Side-chain substitutions in a nanobody against a SnoaL-like protein

The target was a SnoaL-like domain-containing protein from Pseudomonadota.

Target sequence: MKLAKKSDAEILSIADPIMDNLMDASTAIDYERHVRDFTGRLKSVLSKERLEWICQDYQSTKGFFTKREFVAIFRRPESVAVVWKQGFSKQPGDFVAEMVLVQQDGKYLVDHVMIF

Starting nanobody, numbered sequentially along the chain: DVQLVESGGGLVNPGGSLRLSCAASGRPFSLRSFGWFRQAPGKEREFVVAITDEGETLDAVSLEGRFTISRDNAKNTVYLQINSLRPEDTAVYYCASSAWFELRYLHLRSLFSYWGQGTLVTVSS

All structures and binding effects described here are computed estimates that only experiment could confirm.

With Ala99Trp in CDR3, the first design likely ranked below the starting nanobody, which served as the template. Ala99 had packed against Trp53, Ile54 and Asp57 on a target helix, and its backbone had formed a hydrogen bond to Asp57. The variant could not be placed reliably on the target. Alanine lets a backbone approach a surface closely, and there was probably too little room here for an indole ring. The template was kept.

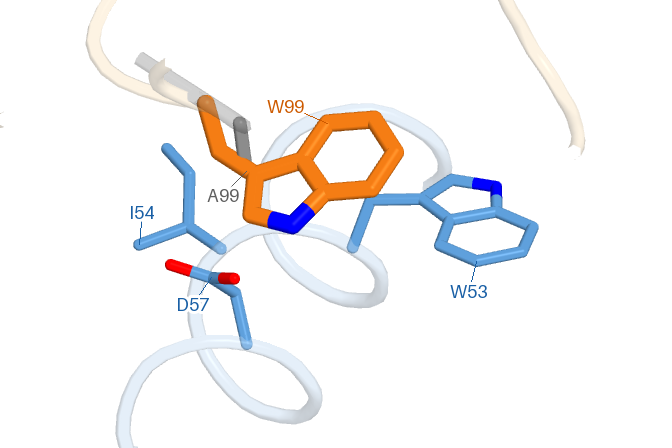
Ala99Trp beside target Trp53, Ile54 and Asp57, with the old side chain in gray, the new one in orange and target residues in blue. Throughout, dashed lines are the polar contacts of just the one model drawn; the text counts only contacts that most of the models share.

Ser113Pro, also in CDR3, gave an interface that was likely poorer than the template's. The serine had hydrogen-bonded to target Asp57 and rested against target Thr61, whereas the proline variant had no well-defined binding mode. Proline has neither a hydroxyl nor a backbone NH to donate a hydrogen bond, and it restricts the shape of a loop. Either property could explain the result, and Ser113 stayed.

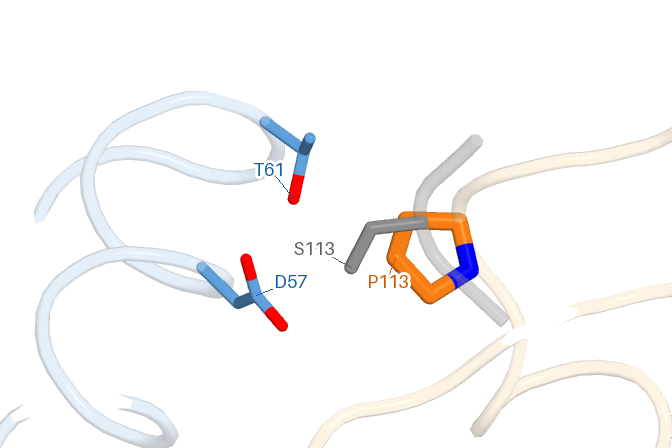
Ser113Pro with target Asp57 and Thr61.

The modeled complex suggested that Arg32Trp in CDR1, combined with Tyr105Trp in CDR3, loosened binding. In the template, Arg32 lay against target Trp53 and formed a salt bridge with target Asp57, while Tyr105 packed on His112 and Met114 of a target strand. The pair removed a charge and added bulk in two loops at once. The variant's position was too uncertain to show whether either change was responsible, and the pair was discarded.

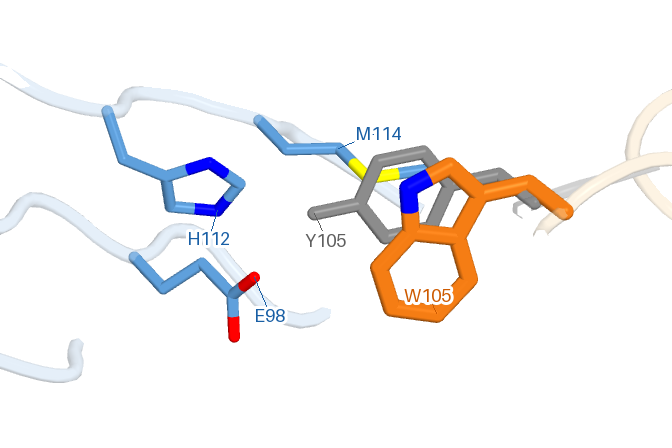
Tyr105Trp with target Glu98, His112 and Met114.

As a result of Tyr105Asn and Leu108Met, both in CDR3, predicted affinity decreased. Tyr105 had covered target His112 and Met114, and Leu108 had touched target Phe116, but no dependable arrangement emerged for the variant. Asparagine offers much less nonpolar surface than an aromatic ring, and methionine is more flexible than leucine. Poorer coverage of the strand was a plausible cause, although the two effects could not be separated. Neither substitution was retained.

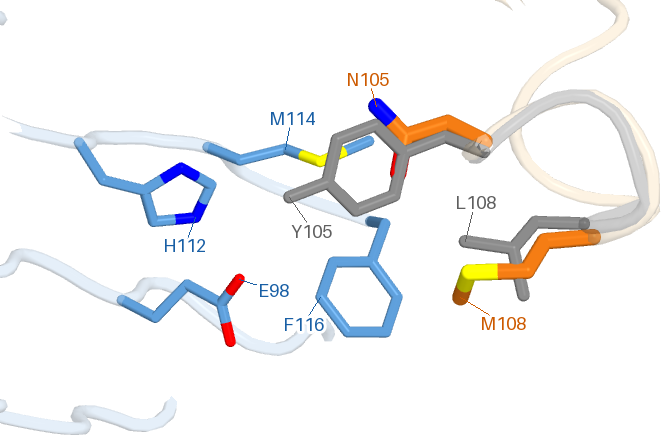
Tyr105Asn and Leu108Met laid onto the earlier design's pose, with target Glu98, His112, Met114 and Phe116.

A design carrying Asp53Asn in CDR2 and Phe101Leu in CDR3 likely ranked beneath the template. The binder's Asp53 had formed a salt bridge with target Arg50, and Phe101 had packed among target Val45, Leu46, Arg50 and Ile54. Asparagine preserved the shape of aspartate without its charge, while leucine preserved nonpolar character without the ring. Either loss might have mattered, but the model settled on no clear complex, and the template was unchanged.

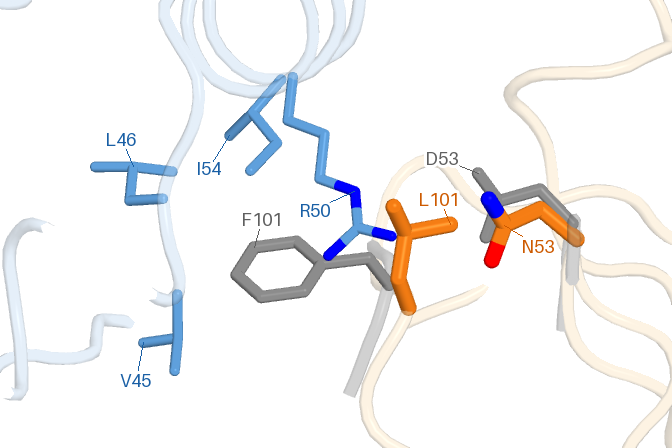
Phe101Leu and Asp53Asn with target Val45, Leu46, Arg50 and Ile54.

With Phe101Ile alone, the interface was likely worse than that of the template, and the binder's placement was again uncertain. This design isolated position 101 and indicated that hydrophobicity alone was insufficient there. A broad, flat ring could presumably reach across target Val45, Leu46, Arg50 and Ile54 in a way that a smaller branched chain could not. The same reasoning would fit the earlier leucine. Phe101 was kept.

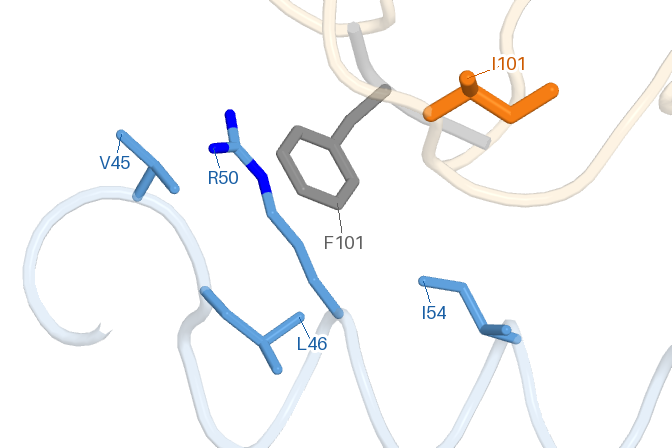
Phe101Ile with target Val45, Leu46, Arg50 and Ile54.

Modeling suggested that Leu31Arg in CDR1, together with Leu108Thr in CDR3, tightened binding. Leu31 had lain against target Glu49, whereas Arg31 packed on target Trp53. Arginine suits an aromatic neighbor because its long chain and flat, charged end can both lie along a ring. Thr108, though smaller and more polar than leucine, maintained contact with target Phe116. The clearer contact change was at position 31, but neither substitution was tested alone. This design became the template.

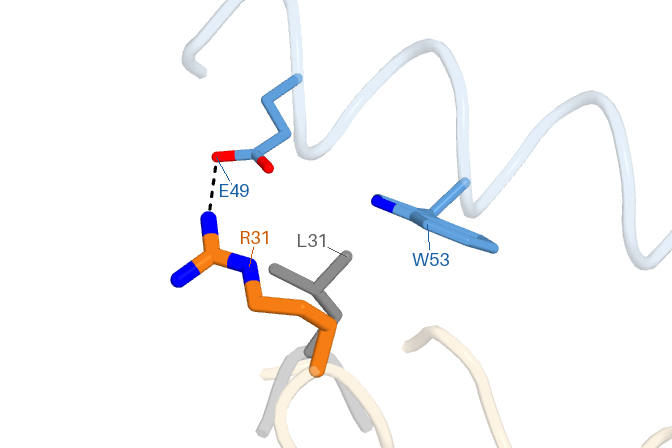
Leu31Arg with target Glu49 and Trp53.

Following Arg27Leu in CDR1 and Trp100Tyr in CDR3, computed affinity fell. Arg27 had packed on target Trp53 and Gln56, formed a salt bridge with Asp57 and hydrogen-bonded to Ser60. Leucine, which cannot make such polar bonds, had no lasting contact with the target. Tyr100 still met target Ile54 and Met114, as the larger tryptophan had, and the binder's Tyr105 gained packing and a hydrogen bond with target His112. That gain apparently did not offset the lost arginine contacts, the smaller ring or both, and the design was set aside.

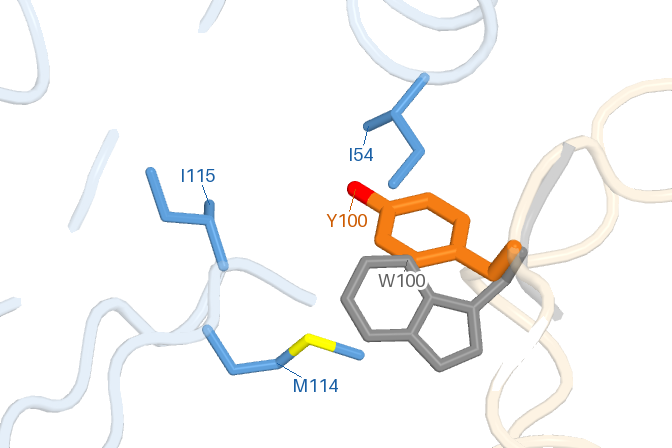
Trp100Tyr with target Ile54, Met114 and Ile115.

With Arg32Trp alone, the binder likely ranked above the template. Arg32's salt bridge to target Asp57 gave way to packing of the indole against both Trp53 and Asp57. The binder's Arg31 also gained a backbone hydrogen bond to target Trp53, while Arg27 lost its contacts with target Gln56, Asp57 and Ser60. Close packing on this helix thus seemed to be worth more than the surrendered salt bridges. The same substitution had fared poorly alongside Tyr105Trp in the starting sequence, so its value probably depended on the residues around it. It was carried forward.

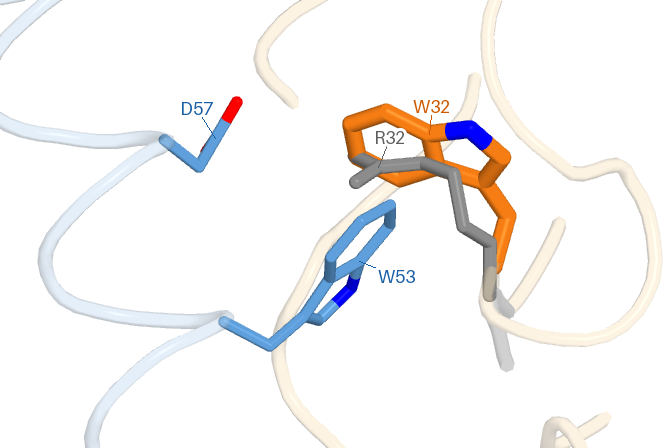
Arg32Trp with target Trp53 and Asp57.

Pro28Ala in CDR1 produced an interface that was likely better than the template's. Pro28 had only grazed target Trp53 in that complex, but Ala28 packed against it, and the binder's Arg27 ceased to do so. Removing the proline ring may have freed the loop to bring a small methyl group up to the indole. The alanine was adopted into the template.

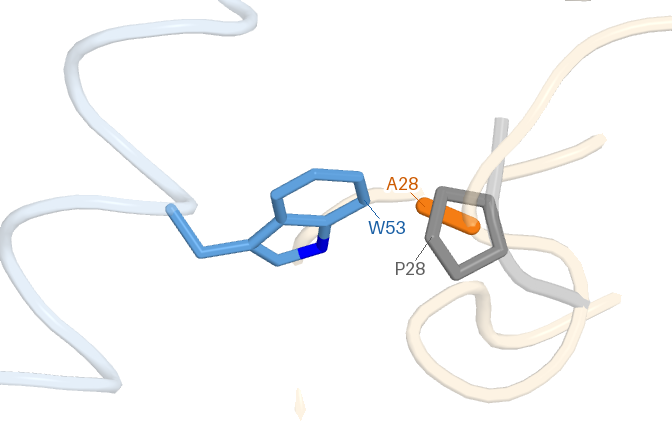
Pro28Ala with target Trp53.

The modeled complex indicated that Tyr105Trp and His107Arg, both in CDR3, strengthened binding. In this template Tyr105 packed only on target Met114, whereas the larger Trp105 reached both Met114 and Phe116. Neither histidine nor arginine at position 107 made steady contact with the target. Wider coverage of the nonpolar strand surface was the simpler explanation, although an indirect contribution from Arg107 could not be excluded. Both substitutions were carried forward, so the template now held the two tryptophans that had been unfavorable together in the starting sequence.

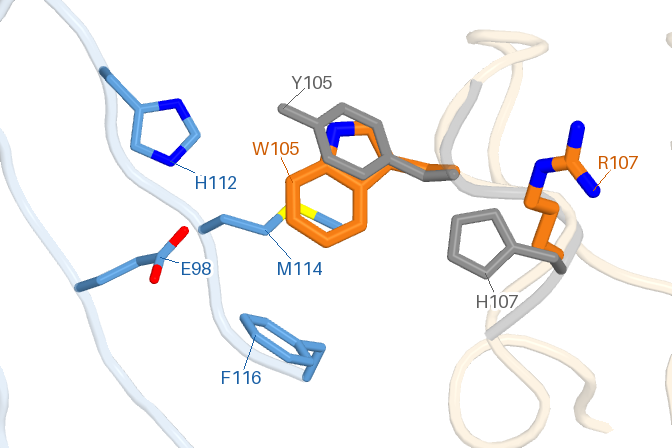
Tyr105Trp and His107Arg with target Glu98, His112, Met114 and Phe116.

As a result of Trp32Met in CDR1 and Trp100Met in CDR3, predicted affinity dropped sharply. Trp32 had packed on target Trp53 and Asp57, and Trp100 had spanned target Ile54 and Met114, linking helix and strand. The variant had no convincing placement. Methionine is nonpolar but narrow and flexible, and it probably could not replace the broad, rigid face of an indole at one or both sites. Both tryptophans were retained.

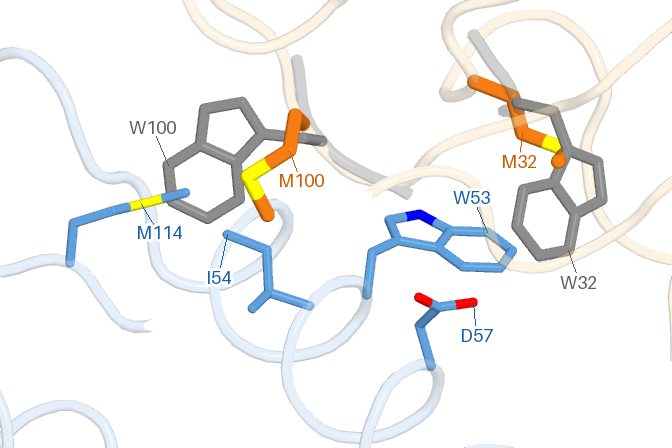
Trp100Met and Trp32Met with target Trp53, Ile54, Asp57 and Met114.

With Leu111Ser in CDR3, the binder likely ranked far below the template. Leu111 had nestled against target Met114 and Phe116, and without it the model found no reliable complex. A short, polar serine would be expected to leave these nonpolar side chains poorly covered. Because the substitution was made alone, it marked Leu111 as an important part of the predicted interface, and the leucine stayed.

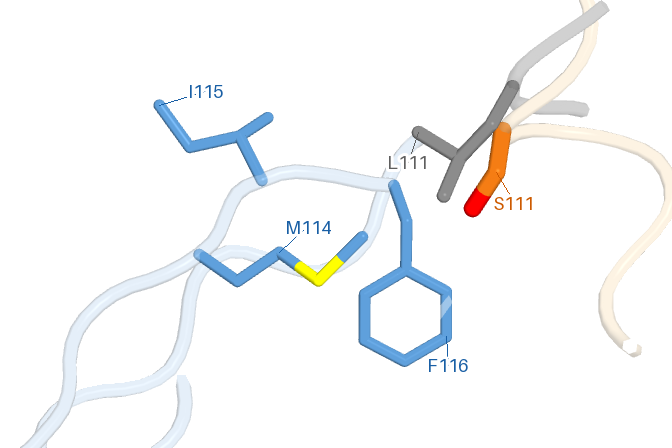
Leu111Ser with target Met114, Ile115 and Phe116.

For Trp105Phe, the interface was likely much worse than that of the template. The indole had contacted target Met114 and Phe116, but the phenylalanine variant's orientation remained unresolved. Aromatic character alone was evidently not enough. A single ring may have been too short to span both residues, as tyrosine had been, though the contacts did not explain why the penalty was so large. Trp105 was kept.

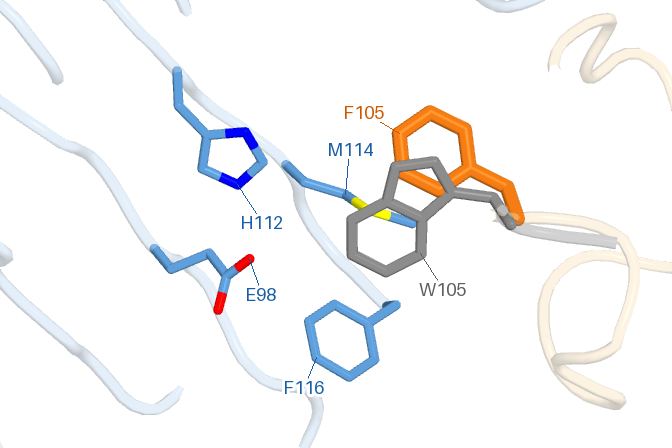
Trp105Phe with target Glu98, His112, Met114 and Phe116.

Modeling suggested that Trp105Leu greatly weakened binding. Again no trustworthy arrangement replaced the packing of tryptophan on target Met114 and Phe116. Leucine matched the nonpolar chemistry of that surface but lacked the area and flatness of the indole. Together with the phenylalanine result, this pointed to a need for size and shape at this position, and the template was left as it was.

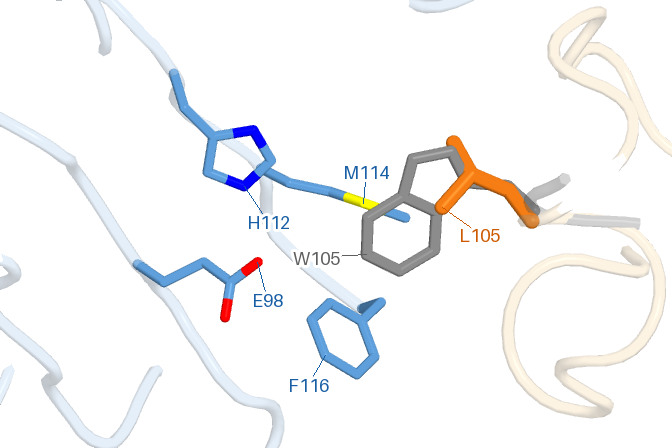
Trp105Leu with target Glu98, His112, Met114 and Phe116.

After Asp53Glu in CDR2 and Tyr114Asp in CDR3, computed affinity decreased steeply. The binder's Asp53 had paired with target Arg50, and its Tyr114 had packed on target Thr61. Glutamate kept the charge but extended its reach, which may have disturbed the salt bridge. Aspartate at position 114 removed a ring and could have brought a negative charge near target Asp57. With the variant's placement in doubt, neither explanation could be singled out, and both substitutions were dropped.

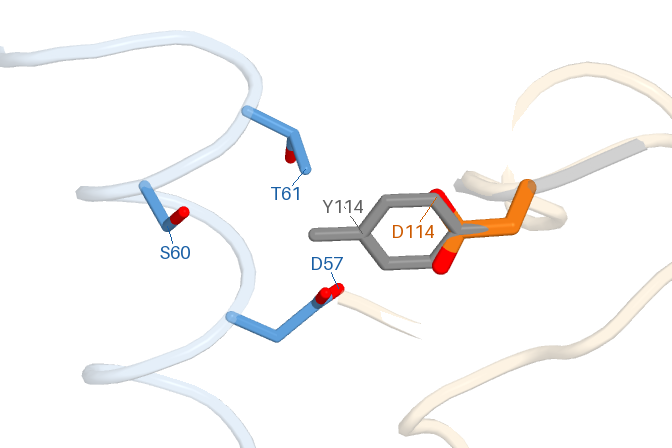
Tyr114Asp laid onto the earlier design's pose, with target Asp57, Ser60 and Thr61.

The design with Trp100Phe and Trp105Gly likely ranked far beneath the template. Phe100 preserved the contacts with target Ile54 and Met114. Gly105, lacking a side chain, lost target Phe116 and only brushed Met114. Uncovering the strand seemed the likelier cause, in keeping with the other small replacements at position 105, but the reduced ring at position 100 may have contributed. The template was retained.

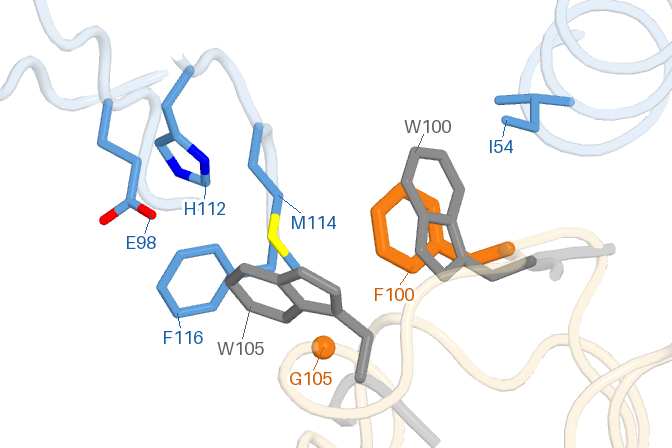
Trp100Phe and Trp105Gly with target Ile54, Glu98, His112, Met114 and Phe116.

Asp53Gln in CDR2 with Thr108Val in CDR3 gave an interface that was likely far poorer than the template's. The binder shifted on the target, and neither new residue held a contact. Neutral glutamine could not reproduce the salt bridge to target Arg50, and Val108 no longer met target Phe116. Since valine is close to threonine in shape and both leucine and threonine had reached Phe116, the lost charge was a plausible trigger for the shift, though it was not isolated. Neither substitution was kept.

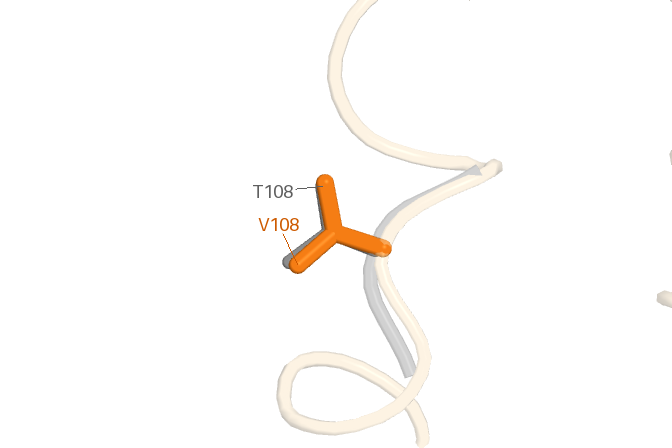
Thr108Val, with the old binder laid onto the new pose and no target residue close enough to be drawn.

The best design overall was therefore the template carrying Pro28Ala, Leu31Arg, Arg32Trp, Tyr105Trp, His107Arg and Leu108Thr. It was predicted to bind far better than the starting nanobody, and its interface was modeled with confidence.

Final sequence: DVQLVESGGGLVNPGGSLRLSCAASGRAFSRWSFGWFRQAPGKEREFVVAITDEGETLDAVSLEGRFTISRDNAKNTVYLQINSLRPEDTAVYYCASSAWFELRWLRTRSLFSYWGQGTLVTVSS

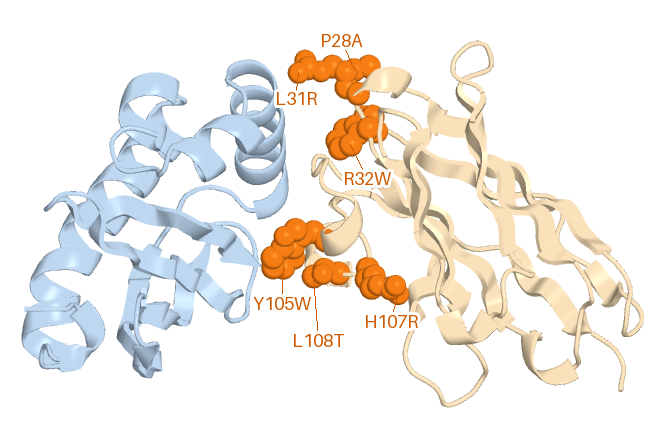
The whole final complex, with the target in pale blue, the binder in pale orange and the side chains that differ from the start as orange spheres.

Against this target, the predictions favored close packing on both the helix bearing Trp53 and the strand bearing Met114 and Phe116. On the helix, they favored a small Ala28, a long Arg31 and a broad Trp32 gathered around target Trp53, with Arg31 also hydrogen-bonding to the backbone of target Glu49. Binder position 99 did better with alanine than with a bulky ring, and position 101 with phenylalanine among target Val45, Leu46, Arg50 and Ile54. On the strand, the favored arrangement was a large indole at 105 and a nonpolar leucine at 111, with Thr108 touching target Phe116 and Trp100 bridging to the helix.

The best model also retained polar contacts: the binder's Asp53 and Glu54 paired with target Arg50, Ser113 hydrogen-bonded to target Asp57, and Ser110 made a backbone hydrogen bond with target Lys62, while Tyr114 lay on target Thr61. The predictions argued most directly against tryptophan at 99, proline at 113 and smaller side chains at 101, 105 and 111. Replacing the binder's Asp53, Trp100 or Tyr114 also appeared best avoided, although each was changed only in combination with another substitution.